Designing a minibinder against glycine cleavage system protein H

The target is glycine cleavage system protein H from Lactobacillales, a small lipoyl-carrying protein; the sequence used may be one domain of it.

Target sequence: MNKVYTEDGIYLEELNDGQVRIGLSAYGSDAVGEVSYFTFLTDDTLEADQAFFSVEGSKAVTDMVAPISGKIVARHEALVEEPEILNAVEEDAKWIVIVETQKAVAWEQFLTEDLPIEEA

Starting binder, 65 residues: HNFRVRIRPLPDGFILYIRAGDDYLRFRVRGRDVILVERKDGVRTKRPVTLEEMMRIIREFLAAN

Backbone model:
């Protein structure tokens, strides 16, 4: 099963049914800092290179652009009420959307591992 | 003195978020049930408040910043 990363701190994970789970990586979570607010910027479609969520944290306020296009089949609705979930250690807890794509994902164009976190 | 204010609907209420610098208030309001998450001086706390307390806390936050 494919799991890849973007330079923006997003992970893409291929699920057993061919759907794609998209979430915040450890690098992405660290870059935002202590998360205080989250909202979705799209309802039922994901469009590559367009923002799909906004997150506010101690280090940054970020509108995150989508890495792929597809139909959103699930949104992590709890993030609106409990955005601090995005600071969890567990990467799969930090999912944002699950999408169904019409075109094959070009997995080879993404990073195979997350970007490193700078230690103080 | 910049404030960031966000309001987002929920099926049975709303989120109200007010940030000033490193400090913020985030209220989850469902009818009369209000939960406050507050970050002040590097400490994040979560507690229930009344609607009256919510209004007072907002006024004090705005006045202090």
């Amino acid at each position: 099963m494919n799991k890849v990363y973007t330079e923006d701190g997003i992970y893409l994970e291929e699920l057993n049914d061919g759907q794609v789970r998209i979430g915040l990586s450890a690098y992405g979570s660290d870059a935002v800092g202590e998360v205080s607010y989250f909202t979705f910027l799209t309802d039922d479609t994901l469009e590559a290179d367009q923002a799909f969520f906004s997150v506010e944290g101690s280090k940054a306020v970020t509108d995150m652009v989508a890495p792929i296009s597809g139909k959103i089949v699930a949104r992590h609705e709890a993030l609106v009420e409990e955005p601090e979930i995005l600071n969890a250690v567990e990467e799969d807890a930090k999912w944002i959307v699950i999408v169904e794509t019409q075109k094959a994902v070009a997995w080879e164009q993404f990073l195979t591992e997350d970007l490193p976190i700078e230690e103080a | 003195h910049n404030f960031r204010v966000r309001i987002r609907p929920l099926p049975d209420g709303f989120i109200l978020y007010i940030r000033a610098g490193d400090d913020y208030l985030r209220f989850r309001v469902r009818g009369r049930d209000v939960i406050l998450v507050e970050r002040k001086d590097g400490v994040r706390t979560k507690r229930p408040v009344t609607l009256e307390e919510m209004m007072r806390i907002i006024r004090e936050f705005l006045a202090a910043n």

The site on the target takes in the strand residues Ser36, Tyr37, Phe38, Thr39, Glu56, Gly57 and Val61, the helical residues Val80, Glu81, Pro83 and Glu84, and Glu34 in a loop. The binder faces this acidic surface with arginine-rich strands. Each step below makes a substitution in the running best, initially the starting binder, and is compared with it. All structures and outcomes come from comparing computed models of the complex, and none is measured.

Step 1. R26L replaces an arginine in the binder's third strand that hydrogen-bonds to the backbone of target Ser36, rests against Pro83 and forms a salt bridge with Glu84. The R26L variant, modelled in complex with the target, is seemingly a far weaker binder. It cannot be placed reliably, so its contacts are unknown. Leucine has neither a charge nor a side-chain hydrogen-bond donor, which probably explains the loss. Arg26 stays.

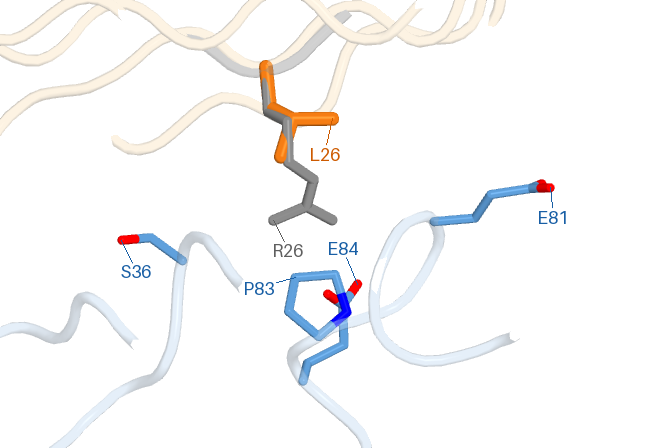
R26L, laid onto the earlier design's pose, with the old side chain in gray, the new one in orange and target Ser36, Glu81, Pro83 and Glu84 in blue. Here and below, any dashes link polar atoms that lie close in one sampled model; the text goes by what most predictions agree on, which may be fewer bonds.

Step 2. Y17Q changes a second-strand tyrosine that hydrogen-bonds to target Ser36 and Glu56 and lies against both, as well as Tyr37. When introduced into this binder, Y17Q is predicted to impair binding severely, and no dependable arrangement of the complex emerges. Glutamine can make hydrogen bonds, but it likely cannot replace the broad, rigid surface of the ring. Tyr17 is kept.

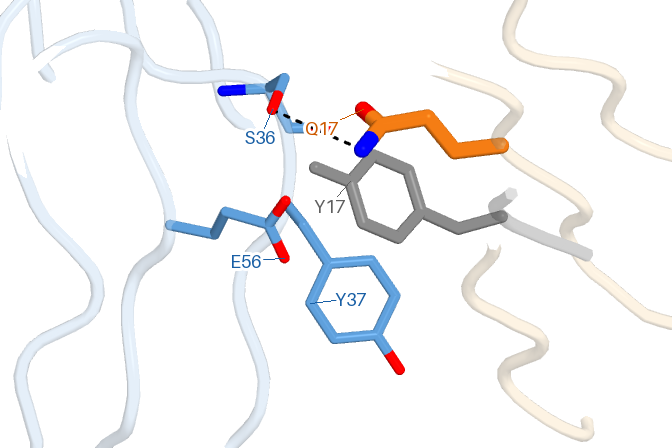
Y17Q on the binder, with target Ser36, Tyr37 and Glu56.

Step 3. R26S returns to the arginine that links the target's Ser36 backbone, Pro83 and Glu84. As a result of R26S, predicted affinity decreases sharply, and the binder's position becomes uncertain. Serine is polar, but it is uncharged and presumably much too short to span these residues. The running best is unchanged.

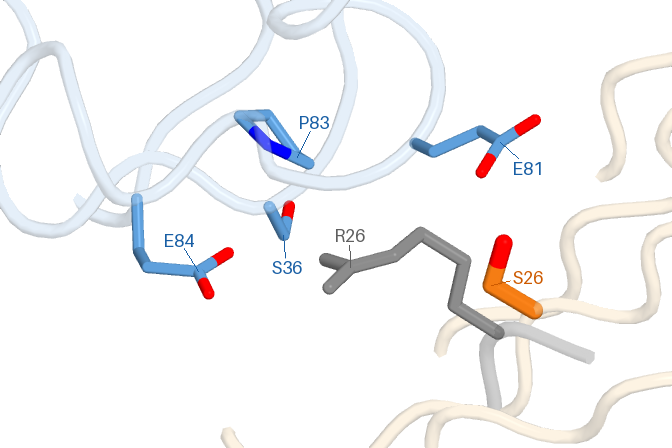
R26S, shown beside target Ser36, Glu81, Pro83 and Glu84.

Step 4. Y17H puts histidine in place of the tyrosine that contacts target Ser36, Tyr37 and Glu56. With Y17H in place, the binder is expected to hold the target far more loosely, and the model gives no trustworthy placement. Together with Y17Q, this suggests that a polar group or a smaller ring is not enough, and that the site needs tyrosine's size and the reach of its hydroxyl. The substitution is dropped.

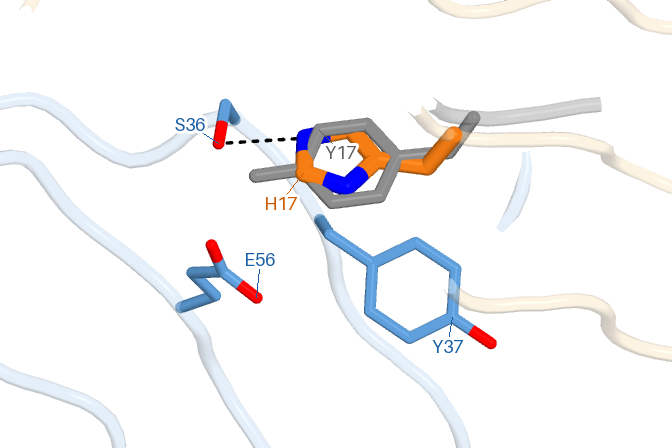
Y17H among target Ser36, Tyr37 and Glu56.

Step 5. I15L alters a second-strand isoleucine that only grazes target Tyr37, Val80 and Glu81. The modelled I15L variant is seemingly no different as a binder. Leucine settles against Tyr37 and Val80, but trading one hydrophobic side chain for another of the same size apparently adds little. Ile15 stays.

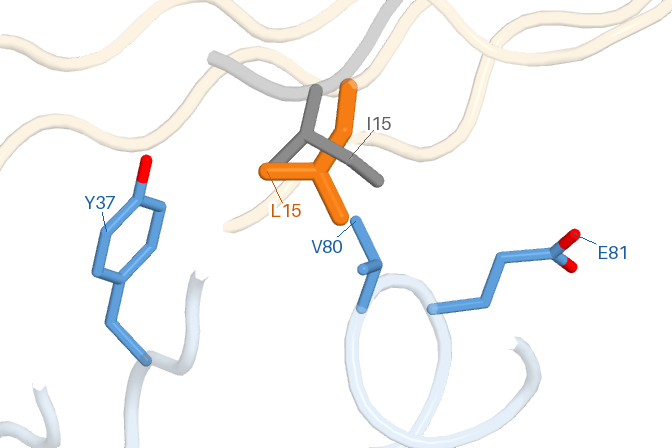
I15L near target Tyr37, Val80 and Glu81.

Step 6. R26K substitutes lysine for the arginine that meets the target's Ser36 backbone, Pro83 and Glu84. In this binder, K at position 26 is predicted to impair binding greatly, again leaving the complex without a reliable arrangement. Positive charge alone is therefore unlikely to suffice. Since leucine, serine and lysine all fare badly, the position probably depends on arginine's long, flat guanidinium group, which can serve a backbone carbonyl and a carboxylate at once. Arg26 is retained.

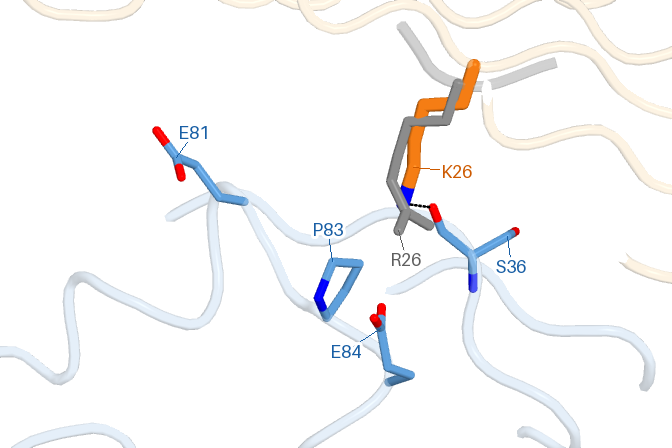
R26K with target Ser36, Glu81, Pro83 and Glu84.

Step 7. I7V shortens a first-strand isoleucine that has only a glancing contact with target Tyr37. After I7V, computed affinity holds. Valine is just as marginal to Tyr37. Side chains alternate sides along a strand, so this one probably points away from the face that carries binder Arg6 and Arg8. Ile7 stays.

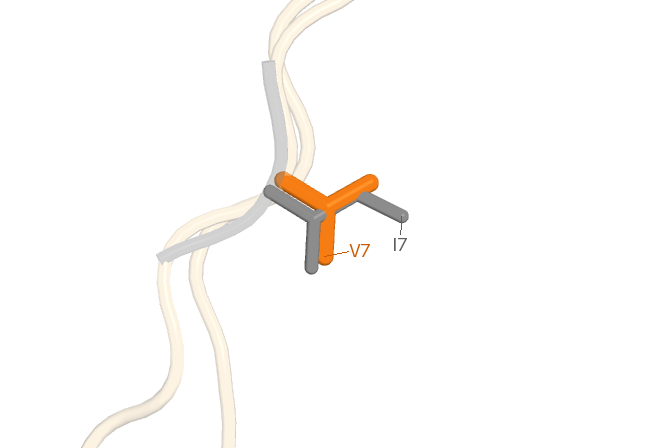
I7V, with no target residue close enough to be drawn.

Step 8. R39A removes a fourth-strand arginine that forms a salt bridge with target Glu34. With alanine there, the binder is expected to bind much as before. Ala39 makes no lasting contact with the target, while binder Ile15 comes to rest on Glu81. The lost bridge seems dispensable here, perhaps because binder Arg44 also pairs with Glu34. The substitution is not carried forward.

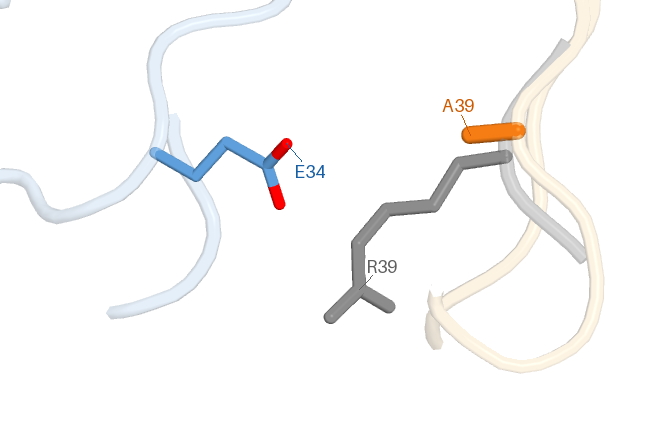
R39A and target Glu34.

Step 9. R44K changes a fifth-strand arginine that lies against target Glu34, forms a salt bridge with it and hydrogen-bonds to the backbone of Val35. The R44K variant, modelled with the target, is seemingly a stronger binder. Lys44 turns to a different partner, lying against Glu84 and forming a salt bridge there. A plausible reading is that the charge is more useful at Glu84, since binder Arg39 still serves Glu34. This variant becomes the running best.

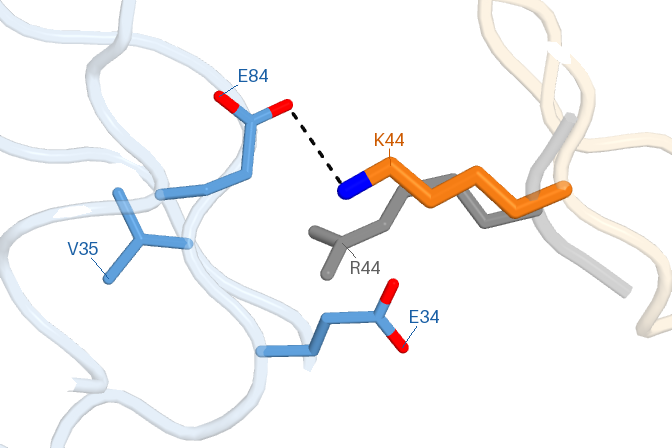
R44K with target Glu34, Val35 and Glu84.

Step 10. R6L replaces a first-strand arginine that leans on target Tyr37 and forms a salt bridge with Glu56. Introduced into the running best, R6L is predicted to impair binding. Leucine keeps the Tyr37 contact but cannot pair with Glu56. Binder Arg19 leaves Ser36 to bridge Glu56 and hydrogen-bond to the Gly57 backbone, which apparently does not make up for the missing charge. Arg6 stays.

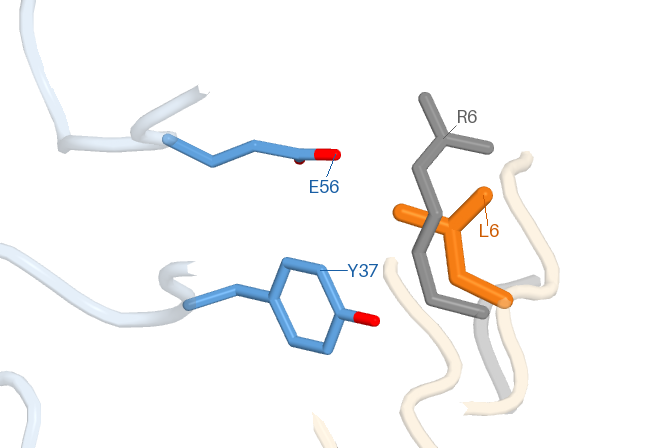
R6L beside target Tyr37 and Glu56.

Step 11. I7L revisits the isoleucine that just brushes target Tyr37. With I7L, predicted affinity is essentially unchanged. Leucine also only skims Tyr37, and the similar results for valine and leucine suggest that this side chain contributes little to the interface. Ile7 is kept.

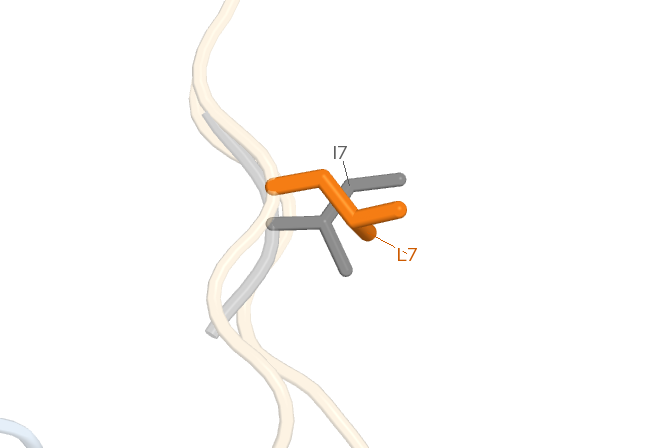
I7L, shown without target residues because none is near enough.

Step 12. R8T changes a first-strand arginine that, in the running best, hydrogen-bonds to target Thr39 and lies against it. Once R8T is introduced, the binder is expected to bind far more tightly. Thr8 hydrogen-bonds to both Tyr37 and Thr39 and sits against Val80. Arg8 had no salt bridge, and a short side chain with a hydroxyl and a methyl likely fits these uncharged residues better. Binder Arg19 also moves from Ser36 to Glu56 and the Gly57 backbone, but it did so with R6L too, so that shift is unlikely to be the whole explanation. R8T joins R44K in the running best.

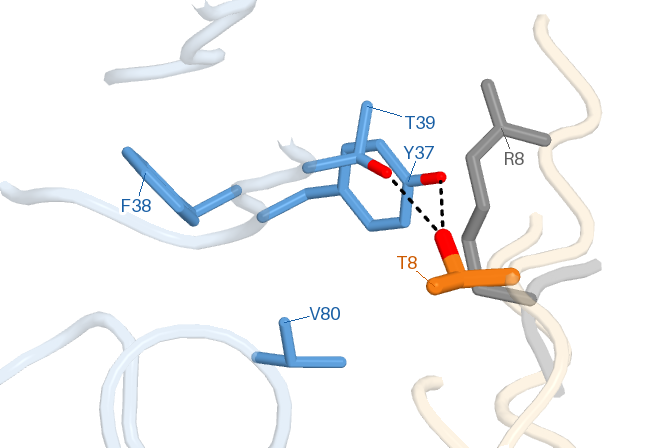
R8T with target Tyr37, Phe38, Thr39 and Val80.

Step 13. R39K puts lysine in place of the arginine paired with target Glu34. In the model, the R39K variant appears to bind about as well as the running best. Lys39 keeps the salt bridge, binder Lys44 gains one to Glu34, and binder Arg4 loses its contact with Val61. As with R39A, the side chain at this position seems to matter little. Arg39 stays.

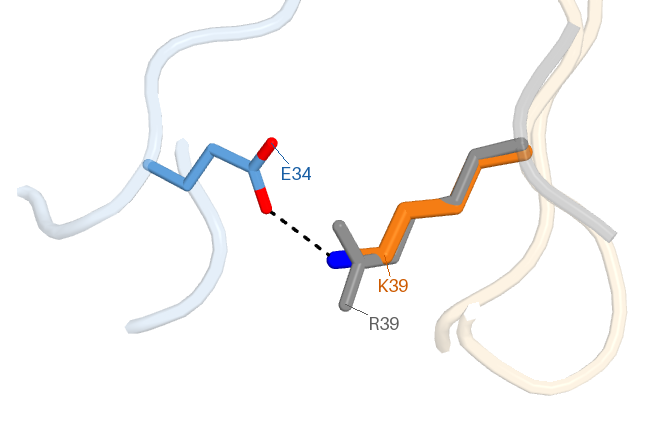
R39K next to target Glu34.

Step 14. Y24A strips the ring from a third-strand tyrosine that rests on target Ser36. In this binder, Y24A is predicted to impair binding heavily. Ala24 has no stable contact with the target; elsewhere, binder Arg4 stops lying against Glu56 and Val61, and Ile15 meets Tyr37. The effect is larger than the old contact would suggest, so the ring may also help seat the binder's sheet on the target. Tyr24 is retained.

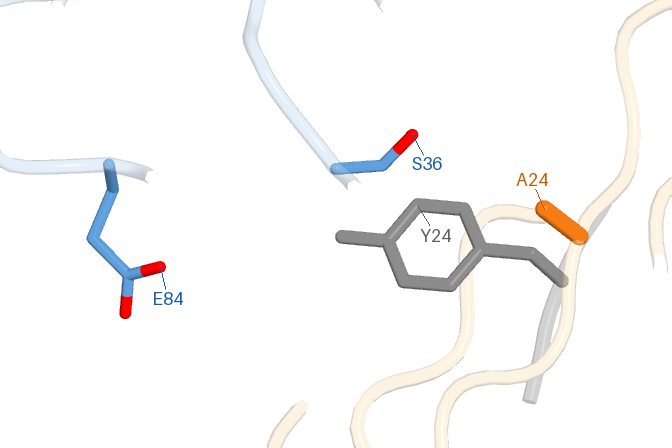
Y24A with target Ser36 and Glu84.

Step 15. F14L alters a second-strand phenylalanine that has no consistent contact with the target. Following F14L, computed affinity stays about level. Leu14 is likewise out of contact, so the position probably serves the binder's own fold more than the interface. Phe14 stays.

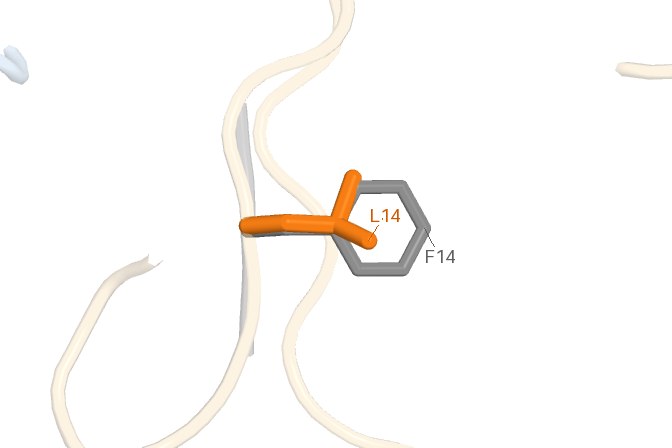
F14L, with no target residue within drawing distance.

Step 16. Y24T substitutes threonine for the tyrosine lying on target Ser36. With Y24T, the binder is expected to bind more loosely, though the loss is smaller than with alanine. Thr24 makes only faint contact with Ser36. The order of tyrosine, threonine and alanine suggests that bulk is needed to cover this spot. The running best is unchanged.

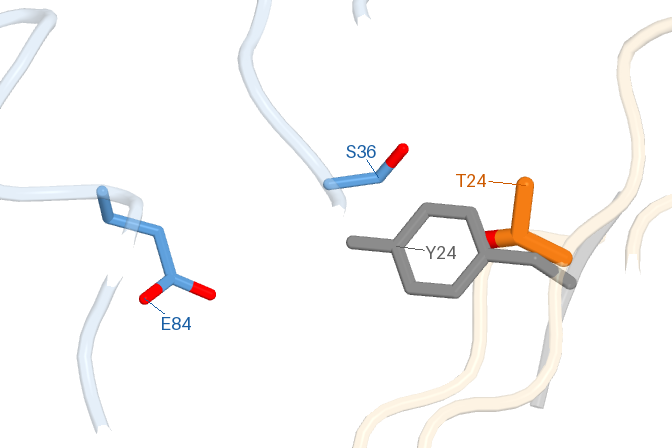
Y24T near target Ser36 and Glu84.

The best design overall carries R8T+R44K. It is predicted to bind far better than the starting binder, and its interface is modelled with confidence.

Final sequence: HNFRVRITPLPDGFILYIRAGDDYLRFRVRGRDVILVERKDGVKTKRPVTLEEMMRIIREFLAAN

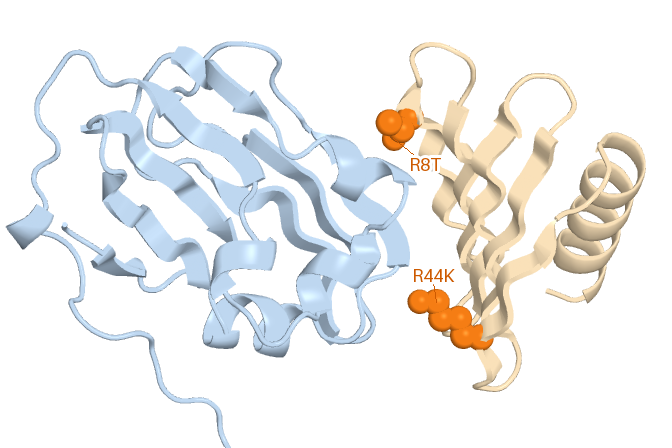
The whole final complex, with the target in pale blue, the binder in pale orange and the side chains that differ from the start as orange spheres.

The predictions favor a binder whose sheet covers target Ser36 and Tyr37 with aromatic rings and meets the surrounding glutamates with positive side chains. Binder Tyr17, Tyr24 and Arg26 appear to carry the interface: position 17 wants a tyrosine reaching Ser36 and Glu56, position 24 a large ring over Ser36, and position 26 arginine specifically, between the Ser36 backbone and Glu84. The models also favor arginine at position 6 for Glu56, lysine at 44 for Glu84, and a small, polar threonine at 8 against Tyr37, Thr39 and Val80. Binder Arg4 and Arg19 pair with Glu56, and Arg28 and Arg30 with Glu81, but their importance is untested. Positions 7, 14, 15 and 39 tolerate the substitutions tried. The predictions argue against shrinking either tyrosine, replacing Arg26 even with lysine, trading Arg6 for leucine, or keeping a long arginine at position 8, where it finds no acidic partner.